The site on this archease, from an unclassified Desulfuromonas, poses a problem of mixed chemistry. Acidic side chains lie along a strand, a loop and a helix, interspersed with aromatic and aliphatic groups. A binder must bury the nonpolar surface without leaving charges or backbone polar groups stripped of water and unpartnered.

The target sequence is MAASDRQPGECDGSAVGGDRPPDRDGFRLLEHTADMGIEATAASREALFVQAARGLLAVLGGGPGPGAVEQVVPMELDCDDLEELLVWWLNEVLHLVQGRGRWPQAILLEKVEDGSLRGRIAVRGMTDQQDRPQREVKAVTYHQLCVRRTRQGWLARVYLDL

The starting binder is a nanobody with the sequence QVQLVESGGGLVQAGGSLRLSCAASGRYFSRRPFAWFRQAPGKEREFVAAVLSKGTTYYADSVKGRFTISRDNAKNTVFLQMNSLKPEDTAVYYCAAGMSKAGVDEPDNFSYWGQGTQVTVSS

Predicted starting complex, target first:
Amino acid sequence: MAASDRQPGECDGSAVGGDRPPDRDGFRLLEHTADMGIEATAASREALFVQAARGLLAVLGGGPGPGAVEQVVPMELDCDDLEELLVWWLNEVLHLVQGRGRWPQAILLEKVEDGSLRGRIAVRGMTDQQDRPQREVKAVTYHQLCVRRTRQGWLARVYLDL
Amino acid sequence: QVQLVESGGGLVQAGGSLRLSCAASGRYFSRRPFAWFRQAPGKEREFVAAVLSKGTTYYADSVKGRFTISRDNAKNTVFLQMNSLKPEDTAVYYCAAGMSKAGVDEPDNFSYWGQGTQVTVSS
Repeated sequence: MAASDRQPGECDGSAVGGDRPPDRDGFRLLEHTADMGIEATAASREALFVQAARGLLAVLGGGPGPGAVEQVVPMELDCDDLEELLVWWLNEVLHLVQGRGRWPQAILLEKVEDGSLRGRIAVRGMTDQQDRPQREVKAVTYHQLCVRRTRQGWLARVYLDL
Repeated sequence: QVQLVESGGGLVQAGGSLRLSCAASGRYFSRRPFAWFRQAPGKEREFVAAVLSKGTTYYADSVKGRFTISRDNAKNTVFLQMNSLKPEDTAVYYCAAGMSKAGVDEPDNFSYWGQGTQVTVSS
């Protein structure tokens, strides 16, 4: 391919052409297609990654109510670019829940750069049946992946393999 | 995402040697810290050795000088060379993959674990 391997058009495709200003941190789920997606917005890269993770947890469903933290898990990721970093981050959060039975109660990301992340996740176990995820997610994918700077901060869009 | 498979355990006489291998699948092998832990019957899982992504190693005092941890990023494999084995080294040995260089002697900081391989050292 003679054109760039990374195209802003995929990140800004026709679905992104709407005027959704990210004037505050948050996420929404993208369920109007055959694929389940998460769109996150935030003022900073750190908050963006937190909001994307909150979106993933919302897709999974469940989780214990507020309570005492059982463990704090350190996270240090280092890779090639921000999009790869987001997908890796979310797949590690997914594994904490589905593979280790640990629910992220609080996420503190101290620094997120174009290919590195440092932070901590405060987790609790999911011992009651109602705390368990209601939906299985097989993977966080690169399908239509988008991480871009906006006028007011950052936007990310990511799709899941259910 | 990451699967870890240990091999190389077995029965060996005191003073002998074994080499454990941990084959890793999945992404980001070269960027993860890896560690070996062991668990003897009726005891807590204990730290044995760790190797960081950039090659720095750490050892429990009980194995220092006798065990060597190493990694081969081209083959996605972690090794534990165990020399001068003692009966107290008898345990199930587990390979683990983590997400941070912090606290590599704490099992709770590792997200991925192998099924373990038995090492039995007879007197």

Residues are numbered sequentially along each chain, not by an antibody scheme. All structures and effects on binding described here are computed, and none is measured. Initially, the nanobody's CDR1 loop meets the target around Asp80, Glu84 and Trp88, while CDR3 lies along the target's Pro74 to Leu77 strand and reaches helical Glu92 and His95. Each mutant is made from the best design so far and compared with it.

## Lys101Glu and Asn109Val

In CDR3, Lys101 rests against the target's Glu76, and Asn109 against its Pro74. Replacing them with glutamate and valine has a negative predicted effect, and the mutant cannot be placed reliably on the target. Repulsion between Glu101 and Glu76 is plausible, but the two mutations cannot be judged separately.

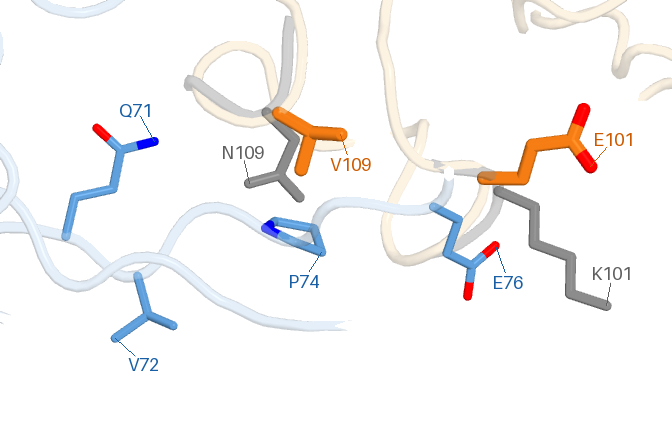
Lys101Glu and Asn109Val are overlaid on the earlier pose near target Pro74 and Glu76, with old side chains gray, new ones orange and target residues blue. Throughout, dashed lines are the polar contacts of just the one model drawn; some don't hold up in repeat predictions, and the text doesn't count them.

## Arg31Tyr

Arg31 of CDR1 forms salt bridges with the target's Asp80 and Glu84, hydrogen-bonds to the Asp78 backbone, and touches Cys79 and Trp88. With tyrosine here, the predicted effect is strongly negative. No dependable pose emerges, suggesting that the starting arrangement relies on the arginine's polar contacts.

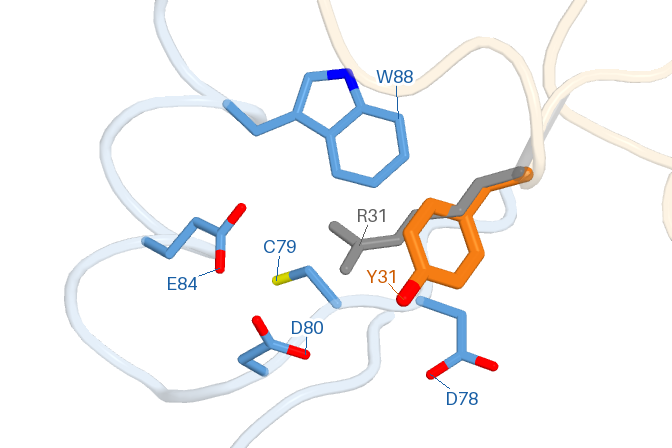
Arg31Tyr is overlaid on the earlier pose beside target Asp80, Glu84 and Trp88.

## Arg27Phe and Arg31Ser

Arg27, also in CDR1, pairs with the target's Glu84 and hydrogen-bonds to its Tyr142. It becomes phenylalanine, while Arg31, bridging Asp80 and Glu84, becomes serine. The predicted effect is large and negative, and the binding geometry is uncertain. Removing both cations that face Glu84 may leave this acidic patch poorly compensated.

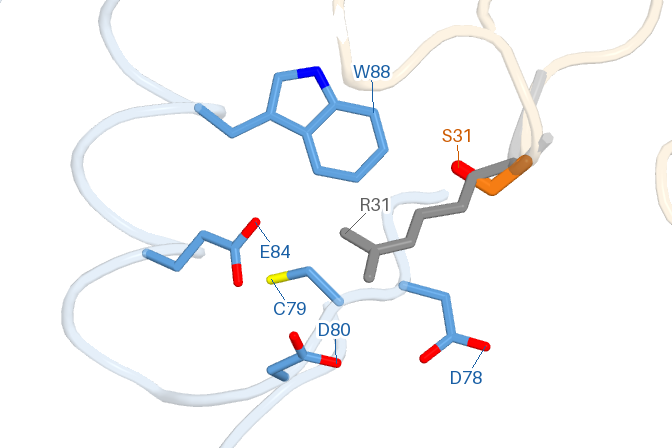
Arg31Ser is overlaid on the earlier pose near target Asp80, Glu84 and Trp88.

## Met99Phe

Met99 of CDR3 lies against the target's Met75, Leu77 and Glu92, and shares a backbone hydrogen bond with Glu76. Phenylalanine gives a negative predicted effect, with no trustworthy pose. Its rigid ring may fit less readily than the flexible, uncharged methionine.

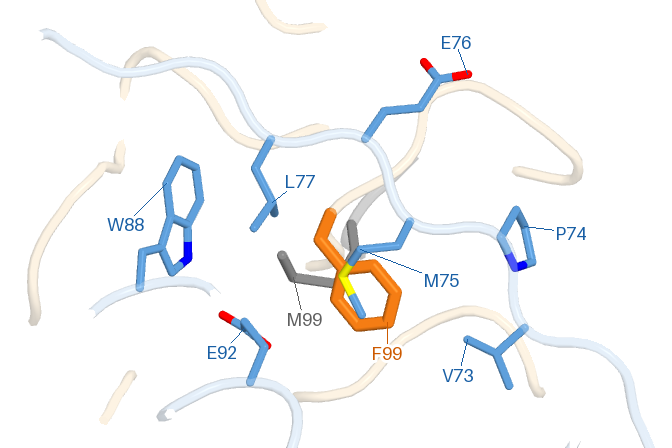
Met99Phe is shown with target Met75, Leu77, Trp88 and Glu92.

## Tyr112Glu

Tyr112 of CDR3 hydrogen-bonds to the target's Glu92 and leans on both it and His95. For glutamate, the predicted effect is negative. The complex is poorly defined, probably because an aromatic hydrogen-bond donor gives way to a carboxylate facing another carboxylate.

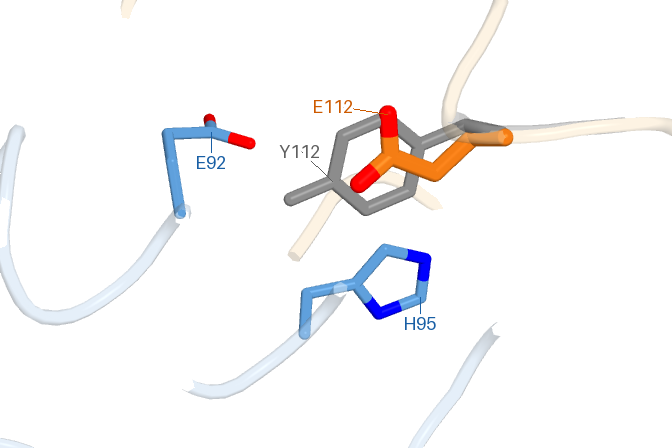
Tyr112Glu is overlaid on the earlier pose next to target Glu92 and His95.

## Tyr112Asp

The same tyrosine, with its contacts to target Glu92 and His95, now becomes aspartate. The predicted effect is strongly negative, again without a reliable pose. Like glutamate, aspartate presumably repels Glu92, and its shorter chain could replace even less of the ring's packing.

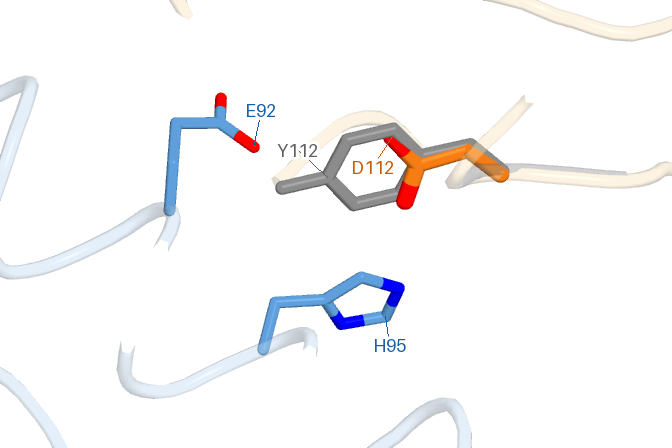
Tyr112Asp is overlaid on the earlier pose next to target Glu92 and His95.

## Met99Arg

Arginine replaces the methionine lying among the target's Met75, Leu77 and Glu92. A large negative effect is predicted, and the nanobody finds no convincing placement. Although Glu92 offers an opposite charge, burying a guanidinium beside nonpolar residues is probably costly. Both substitutions at this position suggest a preference for a pliable, nonpolar chain.

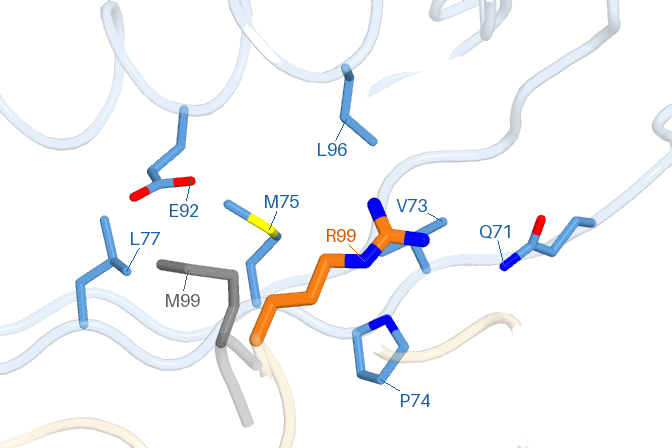
Met99Arg is overlaid on the earlier pose among target Met75, Leu77 and Glu92.

## Ser100Asn and Lys101Gln

In CDR3, Ser100 touches the target strand from Pro74 to Glu76, and Lys101 touches Glu76. When both become amides, the predicted effect is strongly positive, and this mutant becomes the best design so far.

Asn100 hydrogen-bonds to the backbone of target Pro74 and Glu76 and rests on Met75, while Gln101 pairs backbone to backbone with Glu76. The pose shifts: binder Ser53 gains a hydrogen bond to Asp78, and binder Asp108 meets the target's Arg100. Meanwhile, the nanobody's Arg27 loses its bonds to Glu84 and Tyr142, and its Arg32 loses a salt bridge to Glu92. Better pairing with the strand seems to outweigh these losses, although neither mutation can be credited alone.

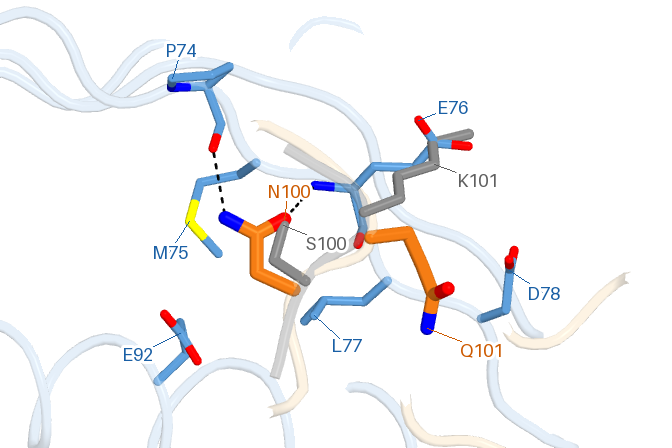
Ser100Asn and Lys101Gln are shown along target Pro74 to Asp78, with the old binder overlaid on the new pose.

## Arg32Gln and Phe110Leu

Arg32 of CDR1 now only grazes the target's Trp88, and Phe110 of CDR3 only brushes its His95. Changing them to glutamine and leucine has a negative predicted effect. Gln32 still grazes Trp88, Leu110 has no persistent partner, and binder Asn109 gains a hydrogen bond to target Arg100. These small differences do not explain the result.

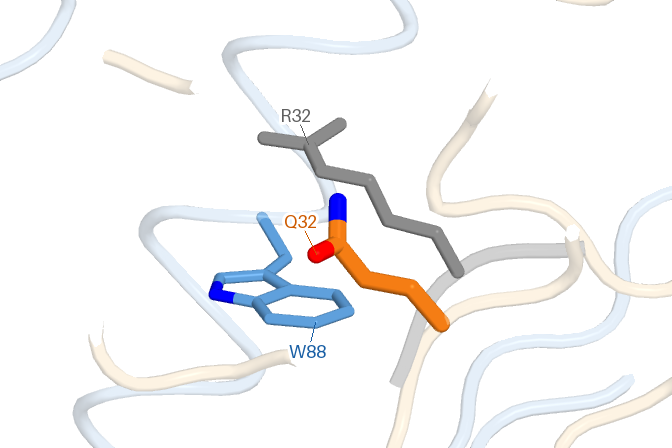
Arg32Gln is shown beside target Trp88.

## Asp108Glu

Asp108 of CDR3 lies against the target's Arg100 and makes a backbone hydrogen bond to it. Lengthening it to glutamate is predicted to be essentially neutral, so aspartate stays. Glu108 keeps the packing, while the backbone bond moves to target His95. Either acid appears to suit this basic neighbour.

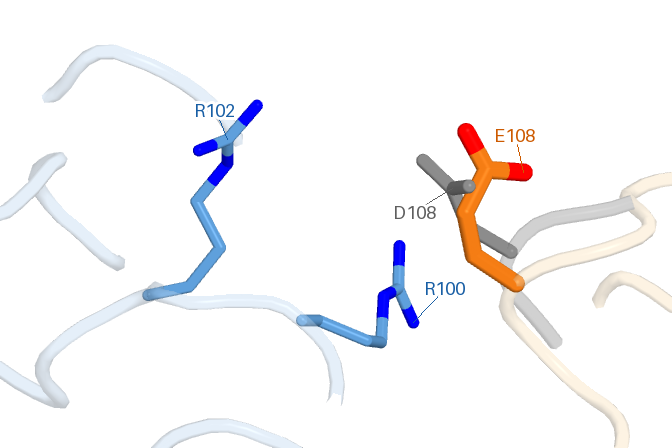
Asp108Glu is shown with target Arg100 and Arg102.

## Asn109Trp

In the shifted pose, Asn109 of CDR3 has no lasting contact with the target. For tryptophan, the predicted effect is negative, even though the indole reaches target Val73, Leu96 and Arg100. The added contacts leave the outcome unexplained, and show that touching more surface need not help.

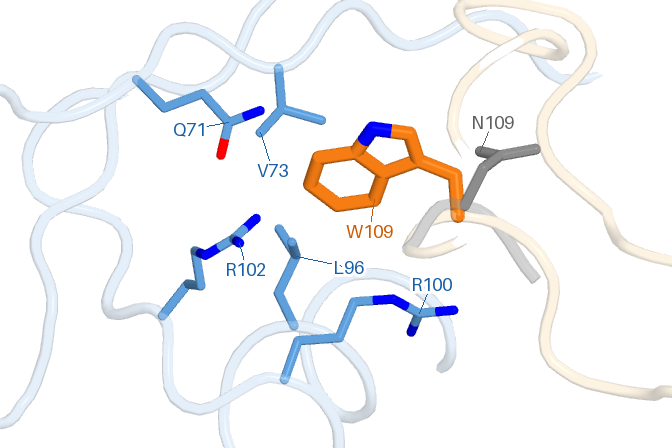
Asn109Trp is shown among target Val73, Leu96 and Arg100.

## Tyr28Phe and Gln101Lys

Tyr28 of CDR1, resting on the target's Trp88, loses its hydroxyl, and Gln101, paired with Glu76, reverts to lysine. Together they give a negative predicted effect. Phe28 touches target Trp88 and Tyr142, and Lys101 keeps the backbone bond while adding salt bridges to Glu76 and Asp78. However, binder Ser53 loses its hydrogen bond to Asp78. Lysine may compete for that carboxylate, but the missing hydroxyl could also be responsible.

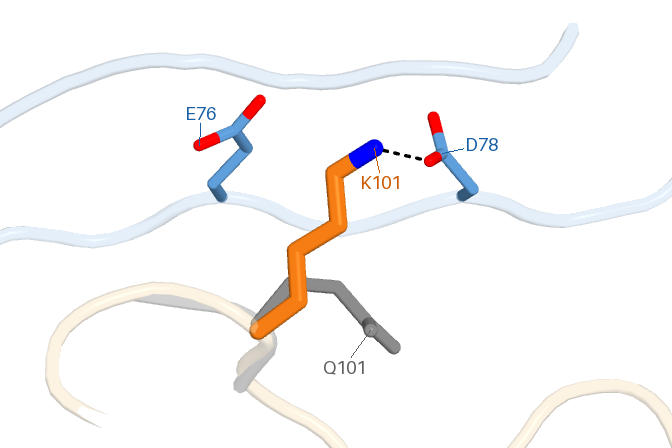
Gln101Lys is shown with target Glu76 and Asp78.

## Asn100Tyr

The nanobody's Asn100 hydrogen-bonds to the backbone of target Pro74 and Glu76 and touches Met75. Tyrosine has a strongly negative predicted effect and leaves the pose unresolved. A bulky ring probably cannot sit where serine and asparagine fit, or reproduce the amide's bonds to the strand.

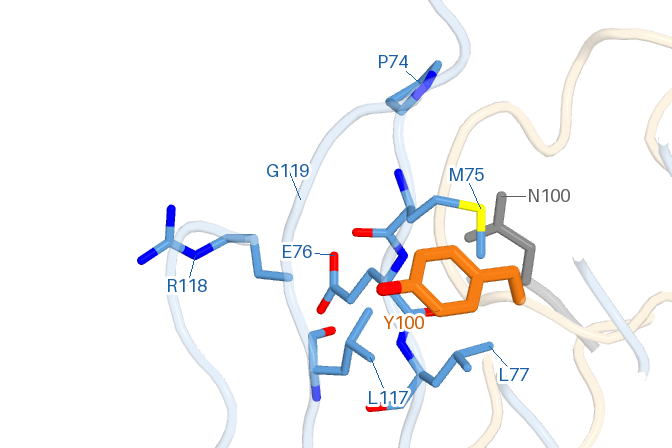
Asn100Tyr is overlaid on the earlier pose along target Pro74 to Leu77.

## Arg31Ile and Asp108Tyr

Arg31 still bridges the target's Asp80 and Glu84 and touches Trp88, while Asp108 meets target Arg100. With isoleucine and tyrosine in their places, the predicted effect is large and negative. Ile31 retains only the Trp88 contact, and Tyr108 lies on Arg100 and hydrogen-bonds to target Gln71. Leaving the two acids without a donor at position 31 is a likely cost, though the lost charge at 108 may contribute.

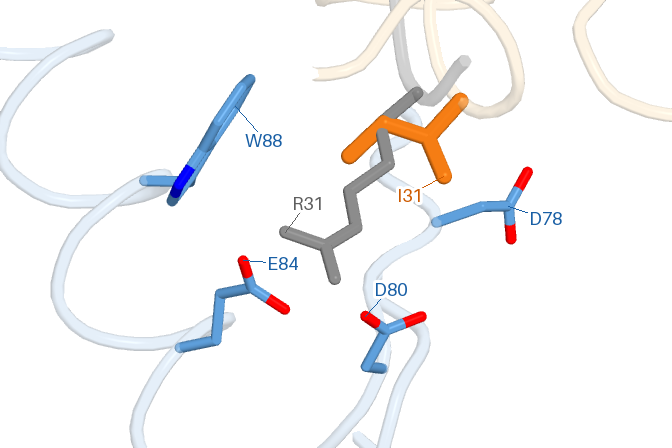
Arg31Ile is shown near target Asp80, Glu84 and Trp88.

## Tyr28Phe and Ser111Arg

Tyr28 lies on the target's Trp88, and Ser111 of CDR3 hydrogen-bonds to its His95. Their replacement by phenylalanine and arginine is predicted to have a strongly negative effect. The nanobody adopts a different pose, with Phe28 on target Asp78 and Cys79, and Arg111 touching Tyr142 and forming salt bridges to Asp81 and Glu83. Arginine may fit poorly beside His95 and favour other acids, but its role is not isolated.

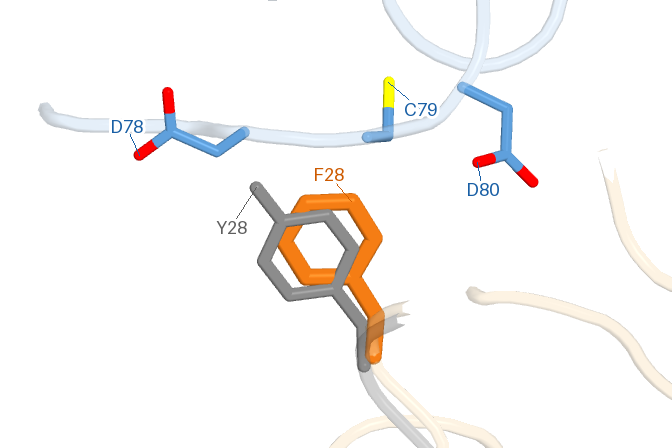
Tyr28Phe is shown near target Asp78, Cys79 and Asp80, with the old binder overlaid on the new pose.

## Arg31Tyr alongside Asn100 and Gln101

Tyrosine again replaces Arg31, which pairs with target Asp80 and Glu84 and touches Trp88, now in the design carrying both CDR3 amides. The predicted effect is positive, making this the best design so far.

Tyr31 packs against target Cys79, Asp80, Glu84 and Trp88, and hydrogen-bonds to both acids and the Asp80 backbone. The binder's Tyr28, Lys54 and Asn100 also gain packing with Tyr142, Asp78 and Glu92, respectively. The same mutation thus has opposite predicted effects in two backgrounds. Plausibly, once CDR3 holds the strand in the shifted pose, a ring with a neutral donor can take over from the salt bridges.

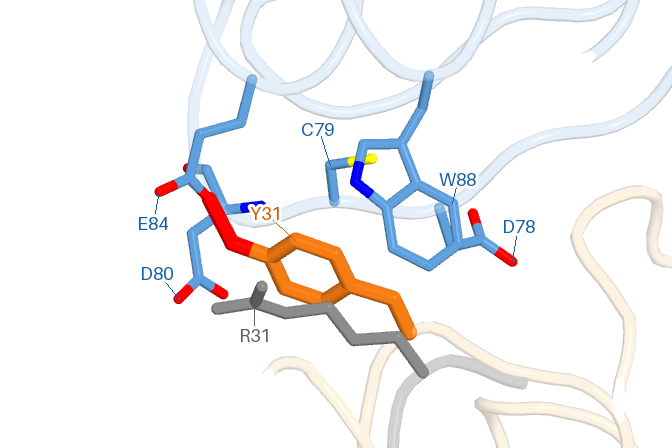
Arg31Tyr is shown among target Cys79, Asp80, Glu84 and Trp88.

## Lys54Asn

Lys54 of CDR2 lies against the target's Asp78 and forms a salt bridge with it. For asparagine, the predicted effect is strongly negative, so lysine is retained. Asn54 makes no stable contact, Tyr28 leaves target Tyr142, and Tyr31 loses its hydrogen bonds to Glu84 and the Asp80 backbone. The salt bridge therefore seems to help hold CDR1 in place as well.

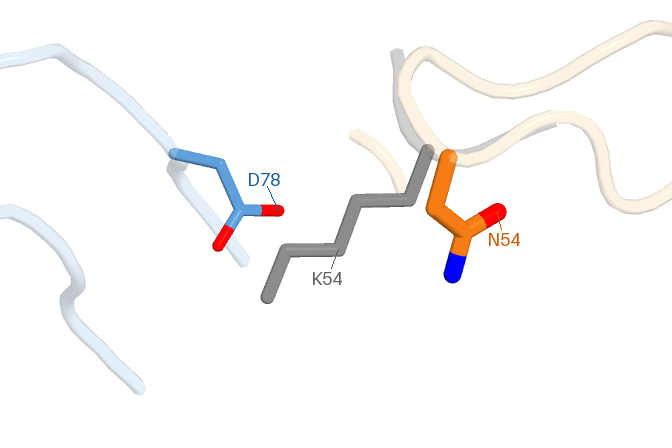
Lys54Asn is shown beside target Asp78.

## What the target asks of a binder

The best design overall carries Arg31Tyr, Ser100Asn and Lys101Gln. It has a confidently modelled interface and is predicted to be far better than the start.

Its sequence is QVQLVESGGGLVQAGGSLRLSCAASGRYFSYRPFAWFRQAPGKEREFVAAVLSKGTTYYADSVKGRFTISRDNAKNTVFLQMNSLKPEDTAVYYCAAGMNQAGVDEPDNFSYWGQGTQVTVSS

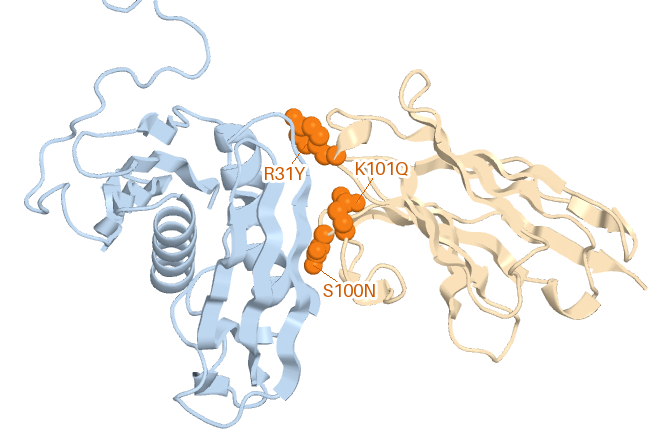
The final complex is shown with the target pale blue, the binder pale orange and the mutated side chains as orange spheres.

Along the target's Pro74 to Glu76 strand, the predictions favour backbone hydrogen bonding, supplied by a compact amide at binder position 100 together with Gln101. Beside them, flexible Met99 covers target Trp88, Asn91 and Glu92. The target's Asp80 and Glu84 appear to want a hydrogen-bond donor at position 31, with tyrosine preferred once the CDR3 amides are present, while binder Tyr28 packs on Trp88 and Tyr142. Target Asp78 favours a long cation at position 54, accompanied by the Ser53 hydroxyl. At the other edge, binder Ser111 bonds to His95, Glu106 pairs with target Arg100, and either acid serves at 108.

The predictions disfavour large rings at binder positions 99, 100 and 109, arginine at 99, and shortening Lys54 to asparagine. Acids at 112 are also unfavourable, at least in the starting pose. Although the surface is acidic, added positive charge is no general remedy, since mutants with new salt bridges from 101 or 111 fare worse in the combinations tried.